User: A binder for this MarR family transcriptional regulator, a DNA-binding protein from Halanaerobium, faces a mostly helical surface where greasy side chains lie among charged and polar ones. How does it cover the first kind while satisfying the rest?

Target: MGDKINNKIEEKIRNISKYLNEYTKDHLKCYNLTLGRFHVLRVIIESQPVSMGEIHEELHMANSTVTVIVDYLHEAGLVKRKRDTEDRRVVLLEITEKGREIMVSLIKKRQDFMEKALLDMEDSAEELSQLLEKLLDKIEEIY

Starting 63-residue minibinder: SNRLSVTPAEKRRAFEMEREVMRLGTPEERLAAADELVDVLFYGDVEALEALERLYDRVMRRQ

Folding the sequences together gives this model.
Amino acid sequence: MGDKINNKIEEKIRNISKYLNEYTKDHLKCYNLTLGRFHVLRVIIESQPVSMGEIHEELHMANSTVTVIVDYLHEAGLVKRKRDTEDRRVVLLEITEKGREIMVSLIKKRQDFMEKALLDMEDSAEELSQLLEKLLDKIEEIY
Amino acid sequence: SNRLSVTPAEKRRAFEMEREVMRLGTPEERLAAADELVDVLFYGDVEALEALERLYDRVMRRQ
């Protein structure tokens, strides 16, 4: 019983995430961004100031892969580097104003897409949000 | 639609291919490989795997 429901829930969450990312990917091209670049920027905007190691750990990507993406983002003017005041060997990353403006626009497009998908759910959308929040809280506790 | 998602073995191969492109590729090829690998690992994207394979083959033929 629990295994079938759990598998269905996992599958639906995975598929919802896939479609949301495909939607985002379609809107990234006008900014010369890819999904990977978007997700690196997302980690930076949410956790800044953030180190390369923290990005690698959060995204479960190889360090060289993160470095190549971050180098691109820096050259494109979307992130900036600064040294940690307590350990000058540590390089920290922050989003620039240009990067922030792009990310805010993309986040809004994702939100508008989700709002459209939820249009016919009305009161059920609020209940869904509360259930998803409970699930997320539980996952973060176990993690 | 072709396949729904890449297999675990294909993810391991994609990782290995990306490592070689990082070692041997131009800066543009390395960035492209990183982009495609993200789509393979996180979304099982079959088209990204195929793109990475083509990129890898191109880099390796040049050696």
């Amino acid at each position: 019983m629990g295994d079938k429901i759990n598998n269905k829930i996992e599958e639906k969450i995975r598929n919802i995430s896939k479609y949301l990312n495909e939607y985002t990917k379609d809107h990234l091209k006008c900014y010369n961004l890819t999904l990977g670049r978007f997700h690196v920027l997302r980690v930076i905007i949410e956790s800044q100031p953030v180190s390369m190691g923290e990005i690698h750990e959060e995204l479960h990507m190889a360090n060289s892969t993160v470095t190549v993406i971050v180098d691109y983002l820096h050259e494109a003017g979307l992130v900036k580097r600064k040294r940690d005041t307590e350990d000058r060997r540590v390089v920290l990353l922050e989003i620039t104003e240009k990067g922030r403006e792009i990310m805010v626009s993309l986040i809004k497009k994702r939100q508008d897409f989700m709002e459209k998908a939820l249009l016919d759910m009305e009161d059920s959308a609020e209940e869904l949000s509360q259930l998803l929040e409970k699930l997320l809280d539980k996952i973060e506790e176990i993690y | 639609s072709n396949r729904l998602s890449v297999t675990p073995a294909e993810k391991r191969r994609a990782f290995e291919m990306e490592r070689e492109v990082m070692r041997l590729g131009t800066p543009e090829e390395r960035l492209a490989a990183a982009d495609e690998l993200v789509d393979v690992l996180f979304y099982g994207d079959v088209e990204a795997l195929e793109a990475l394979e083509r990129l890898y083959d191109r880099v390796m033929r040049r050696q």

Reply: The starting design relies mainly on its second helix, which mixes hydrophobic and acidic residues, with further contacts from the first. All structures and binding effects here are computed predictions, and none is measured. Each mutant is compared with the parent, meaning the best design so far.

User: Is D39W an upgrade over the parent for binding?

Reply: No, it's predicted to be a large downgrade. Binder Asp39, on helix 2, forms a salt bridge with target Lys25. With tryptophan, no reliable bound arrangement emerges, perhaps because the bulky ring has no room.

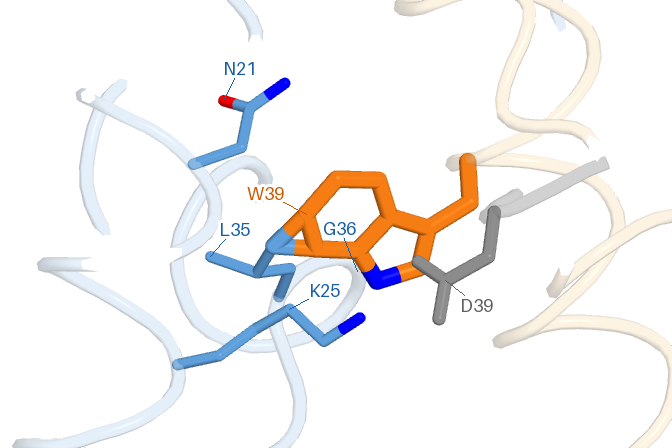
D39W is shown with target Asn21, Lys25, Leu35 and Gly36, with the old side chain gray, the new one orange and target residues blue. Dashes in these pictures mark polar contacts in a single prediction; a bond that most other predictions lack is treated as absent in the text.

User: Tell me if E47D compromises binding.

Reply: It doesn't; it strengthens predicted binding, and this mutant becomes the parent. Binder position 47, on helix 3, keeps its charge on a shorter side chain. Neither version holds a steady contact with the target, so the contacts don't explain the gain.

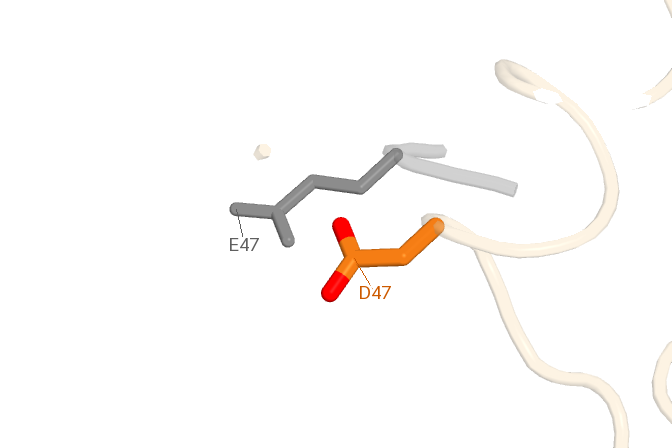
E47D is shown, with no target residue near enough to draw.

User: Identify the impact of L31F on binding strength.

Reply: Predicted binding strength decreases sharply. Binder Leu31, on helix 2, rests against target Val68 and Tyr72, whereas the mutant cannot be placed with confidence. Both side chains are hydrophobic, so the rigid ring's size or shape is the likely problem.

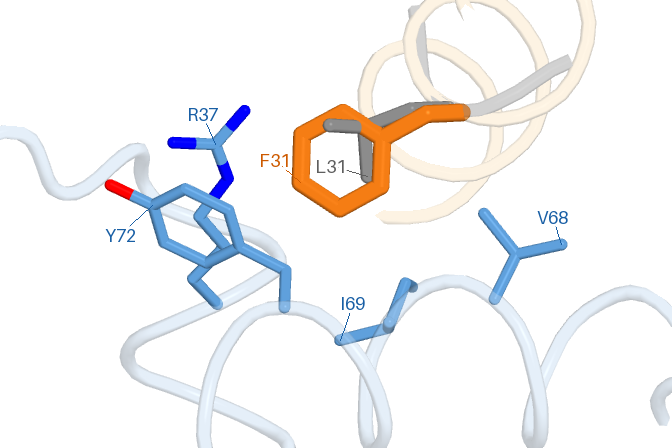
L31F is laid onto the parent's pose beside target Arg37, Val68, Ile69 and Tyr72.

User: Tell me whether L4F+F42N+Y43F affects binding.

Reply: It seems to: modelled binding weakens. On binder helix 2, Phe42 lies against target His39 and Leu59, while polar asparagine only grazes target Leu59 and Met61. Binder Tyr43, losing its hydroxyl, keeps target Asn21 but trades Leu35 for His39. Binder loop position 4 skims the target either way. Lost hydrophobic contact may matter, but no substitution can be blamed alone.

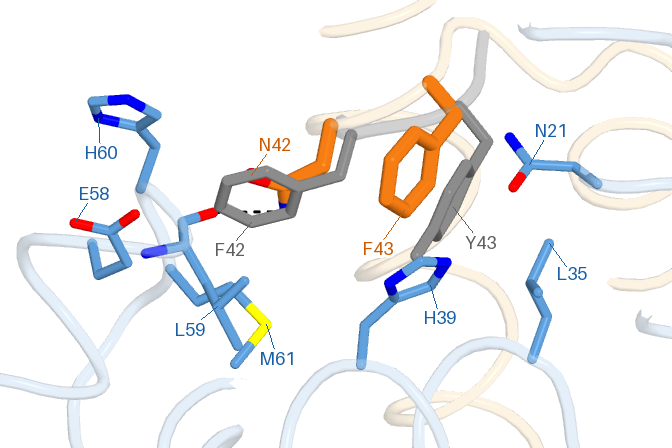
Y43F and F42N are shown with target residues including Asn21, Leu35, His39, Leu59 and Met61.

User: In what direction, if any, would F42A move binding?

Reply: Downward, in the prediction. Alanine loses the ring's contacts with target His39 and Leu59 and makes no lasting replacement. A methyl group appears too short to reach this patch.

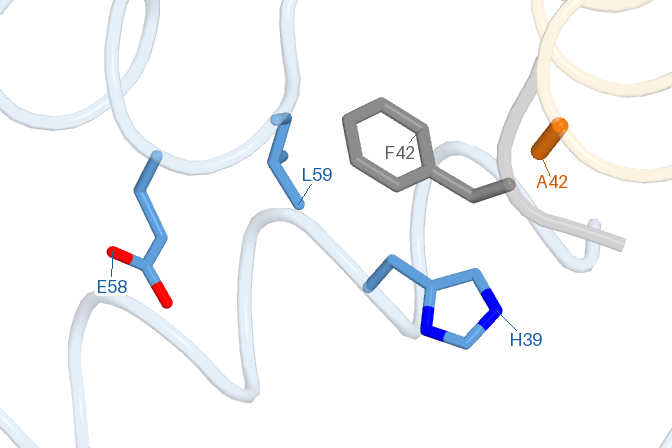
F42A is shown with target His39, Glu58 and Leu59.

User: Is F15R+E36Y+F42V an upgrade over the parent?

Reply: Yes, it's a predicted upgrade, and all three substitutions carry forward. On binder helix 1, Phe15 has no steady partner, but Arg15 hydrogen-bonds to the backbone of target His60. On helix 2, binder Val42 keeps target His39 without Leu59, and position 36 stays uninvolved.

Elsewhere, binder Leu4 gains contact with target Lys18 and binder Ala34 with target Val68, while binder Arg19 loses its hydrogen bonds to target Ser64 and Thr65. Arginine is well suited to reaching a backbone carbonyl, but the credit belongs to the combination.

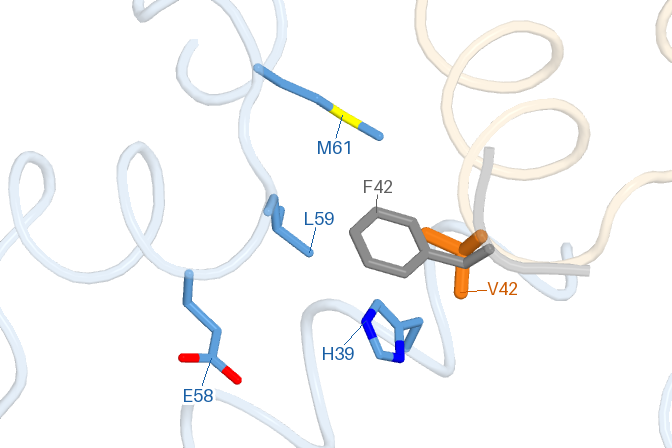
F42V is shown with target His39, Glu58, Leu59 and Met61.

User: Tell me if R30P compromises binding.

Reply: Yes, predicted binding is compromised. Binder position 30, on helix 2, only brushes target Val68 before and after, and binder Leu4 even gains contact with target Arg14. The contacts don't account for the loss; proline may unsettle the helix.

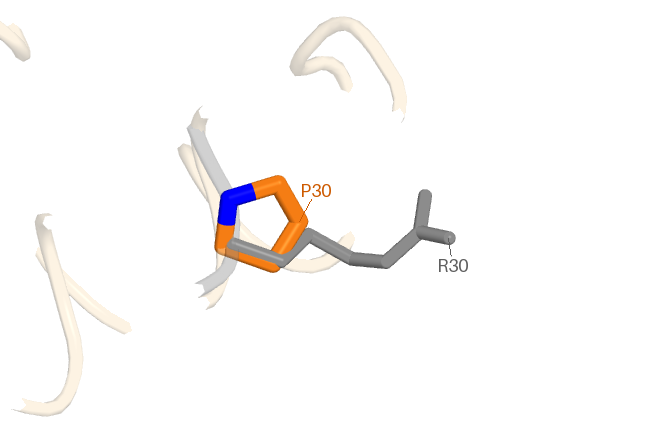
R30P is shown, with no target residue close enough to include.

User: Identify the impact of L31F on the current parent.

Reply: Computed binding strength again decreases sharply. Leucine sits against target Val68 and Tyr72, and phenylalanine leaves no credible complex. The apparent misfit persists despite the substitutions elsewhere.

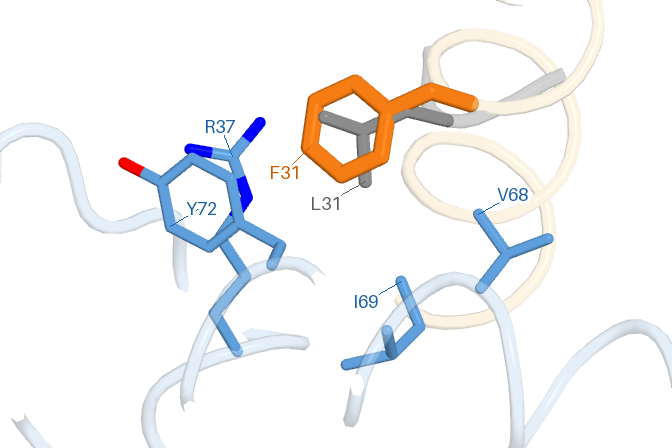
L31F is shown with target Arg37, Val68, Ile69 and Tyr72.

User: Tell me whether L4Q affects binding.

Reply: It doesn't appear to: predicted binding is about the same, so the parent stays. In the binder's loop, leucine leans on target Lys18, while glutamine hydrogen-bonds to target Arg14 and Asn15. Those bonds must compete with water and may merely offset the lost packing.

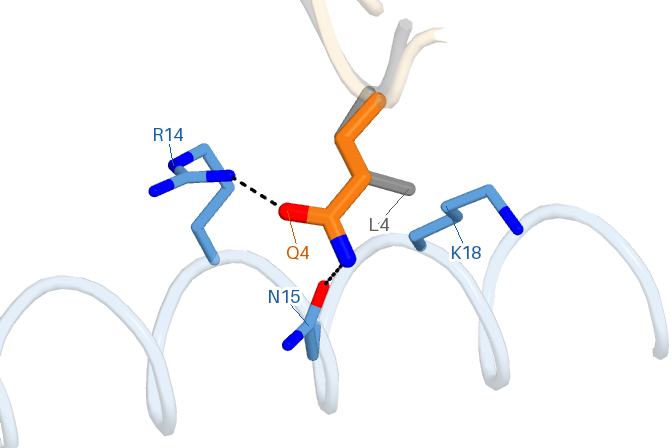
L4Q is shown with target Arg14, Asn15 and Lys18.

User: In what direction, if any, would E18G move binding?

Reply: Downward, as modelled. Binder Glu18, on helix 1, both touches and hydrogen-bonds to target Thr65, and glycine does neither. Binder Arg15 also loses target His60, and binder Met22 loses target Val68. Removing the side chain and adding flexibility may loosen this whole helix.

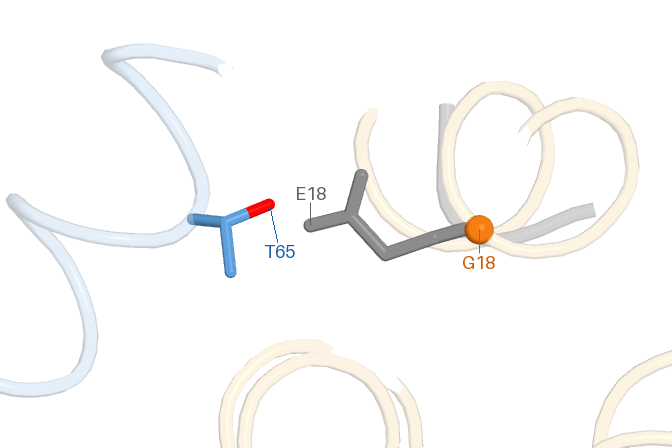
E18G is shown with target Thr65.

User: Is R30V an upgrade over the parent?

Reply: No, it's a predicted downgrade. Valine settles against target Val68, which arginine hardly reaches, and binder Leu4 gains target Arg14, but binder Ala34 loses target Thr65. Valine, like proline, favors helices less than arginine does, so supporting helix 2 may matter more here than adding contact.

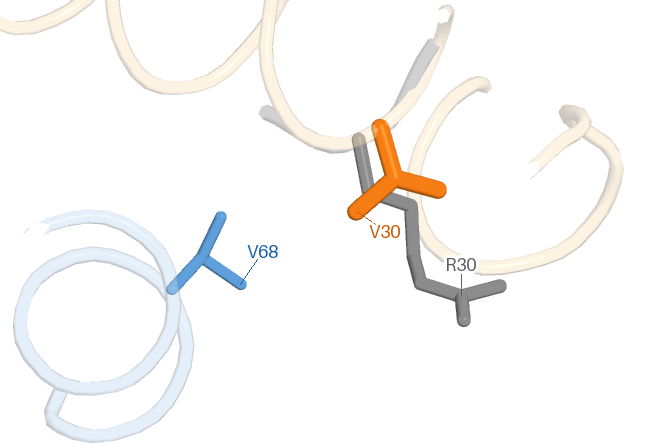
R30V is shown with target Val68.

User: Tell me if L4V+E18W+L31K compromises binding.

Reply: Yes, predicted binding is severely compromised. In the parent, binder Leu4 meets target Lys18, binder Glu18 bonds to target Thr65, and binder Leu31 covers target Val68 and Tyr72. The mutant has no dependable placement. A charge on the hydrophobic patch and a bulky ring replacing a hydrogen-bond acceptor are both plausible causes.

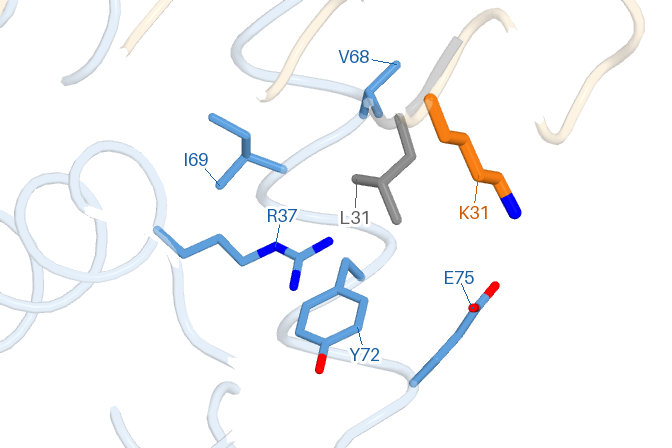
L31K is shown with target Arg37, Val68, Ile69, Tyr72 and Glu75.

User: Identify the impact of L4E+L31F+V38I on binding strength.

Reply: Expected binding strength decreases greatly, though the contacts don't show why. Binder Glu4 adds a salt bridge to target Lys18, and binder Phe31 reaches target Arg37 as well as Val68 and Tyr72. On helix 2, binder Ile38 keeps valine's contacts with target Gly36, Met61 and Ile69. Even the like-charge pairing of binder Asp45 with target Glu22 disappears. L31F is the main suspect, since it fares so poorly alone.

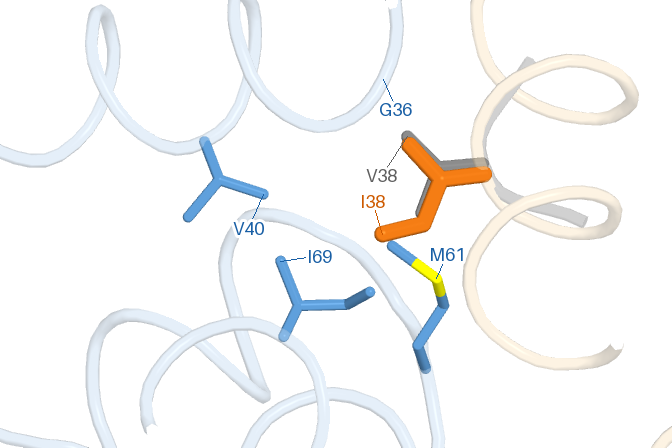
V38I is shown with target Gly36, Val40, Met61 and Ile69.

User: Tell me whether D39A affects binding.

Reply: It seems to: predicted binding improves greatly, making this the new parent. Before the substitution, binder Asp39 hydrogen-bonds to the backbone of target Gly36; alanine only grazes target Leu35 and Gly36. Binder Leu31 gains target Ile69 and binder Val38 gains target His39, while binder Ala34 loses target Val68.

A small, helix-friendly residue may let helix 2 seat better and avoid the cost of stripping water from a carboxylate. Tight space would also fit the tryptophan result.

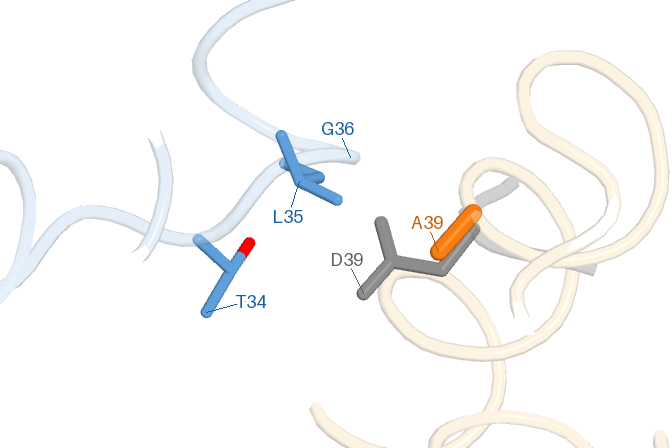
D39A is shown with target Thr34, Leu35 and Gly36.

User: In what direction, if any, would R30F+A34I+D35I move binding?

Reply: Steeply downward, with no convincing complex predicted. On the parent's helix 2, Arg30 brushes target Val68 and Ala34 fits against target Thr65 and Ile69. Binder Asp35 hydrogen-bonds to target Thr34 and pairs with target Arg37. Isoleucine can supply neither polar interaction and may crowd binder position 34, but the effects can't be separated.

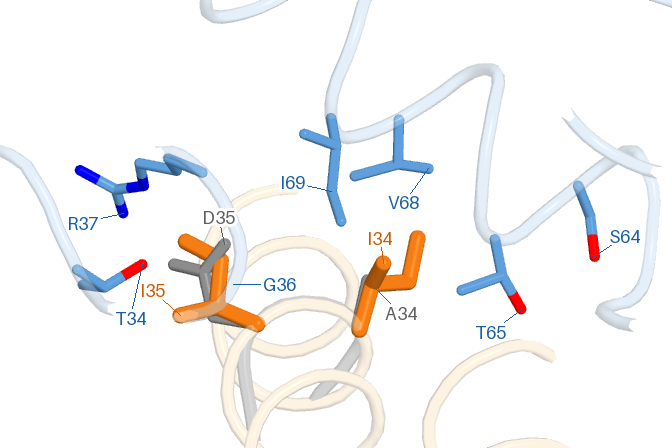
D35I and A34I are laid onto the parent's pose near target residues including Thr34, Arg37, Thr65 and Ile69.

User: Is M22N+A34M+Y43F an upgrade over the parent?

Reply: No, it's a large predicted downgrade, without a trustworthy bound structure. In the parent, Met22 on helix 1 covers target Ser64 and Val68, and binder Ala34 meets target Thr65 and Ile69. Binder Tyr43 lies against target Asn21, Leu35 and His39 and hydrogen-bonds to target Arg42. Lost hydrophobic surface, added bulk and the missing hydroxyl could each contribute.

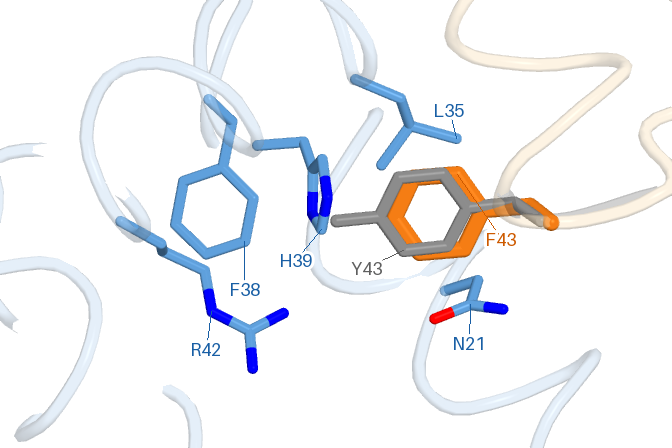
Y43F is laid onto the parent's pose beside target Asn21, Leu35, Phe38, His39 and Arg42.

User: Which design comes out best overall?

Reply: The one carrying F15R+E36Y+D39A+F42V+E47D. It is predicted to bind far better than the start, with a confidently modelled interface.

Its sequence: SNRLSVTPAEKRRAREMEREVMRLGTPEERLAAADYLVAVLVYGDVDALEALERLYDRVMRRQ

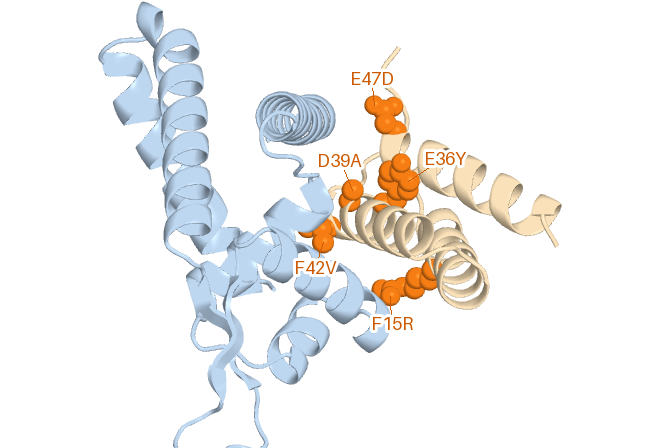
The final complex is shown with the target pale blue, the binder pale orange and side chains that differ from the start as orange spheres.

User: What does this target want from a binder?

Reply: The predictions favor compact hydrophobic residues along binder helix 2: Leu31 against target Val68, Ile69 and Tyr72; Ala34 against target Thr65 and Ile69; and Val38, Leu41 and Val42 over target His39 and Met61. Binder position 39 does best small and neutral, the clearest single gain.

The favored design surrounds this core with polar partners. Binder Glu18 meets target Thr65, binder Arg15 the backbone of target His60, binder Asp35 target Thr34 and Arg37, and binder Tyr43 target Arg42. Of these, only Glu18 is tested alone. The predictions also prefer Asp47 in the binder, for unclear reasons, and tolerate glutamine at position 4.

On the binder, they argue against phenylalanine at 31, tryptophan at 39, alanine at 42, glycine at 18, and proline or valine at 30. Bulk at 34 and charge at 31 look risky too, though that evidence comes only from combined substitutions.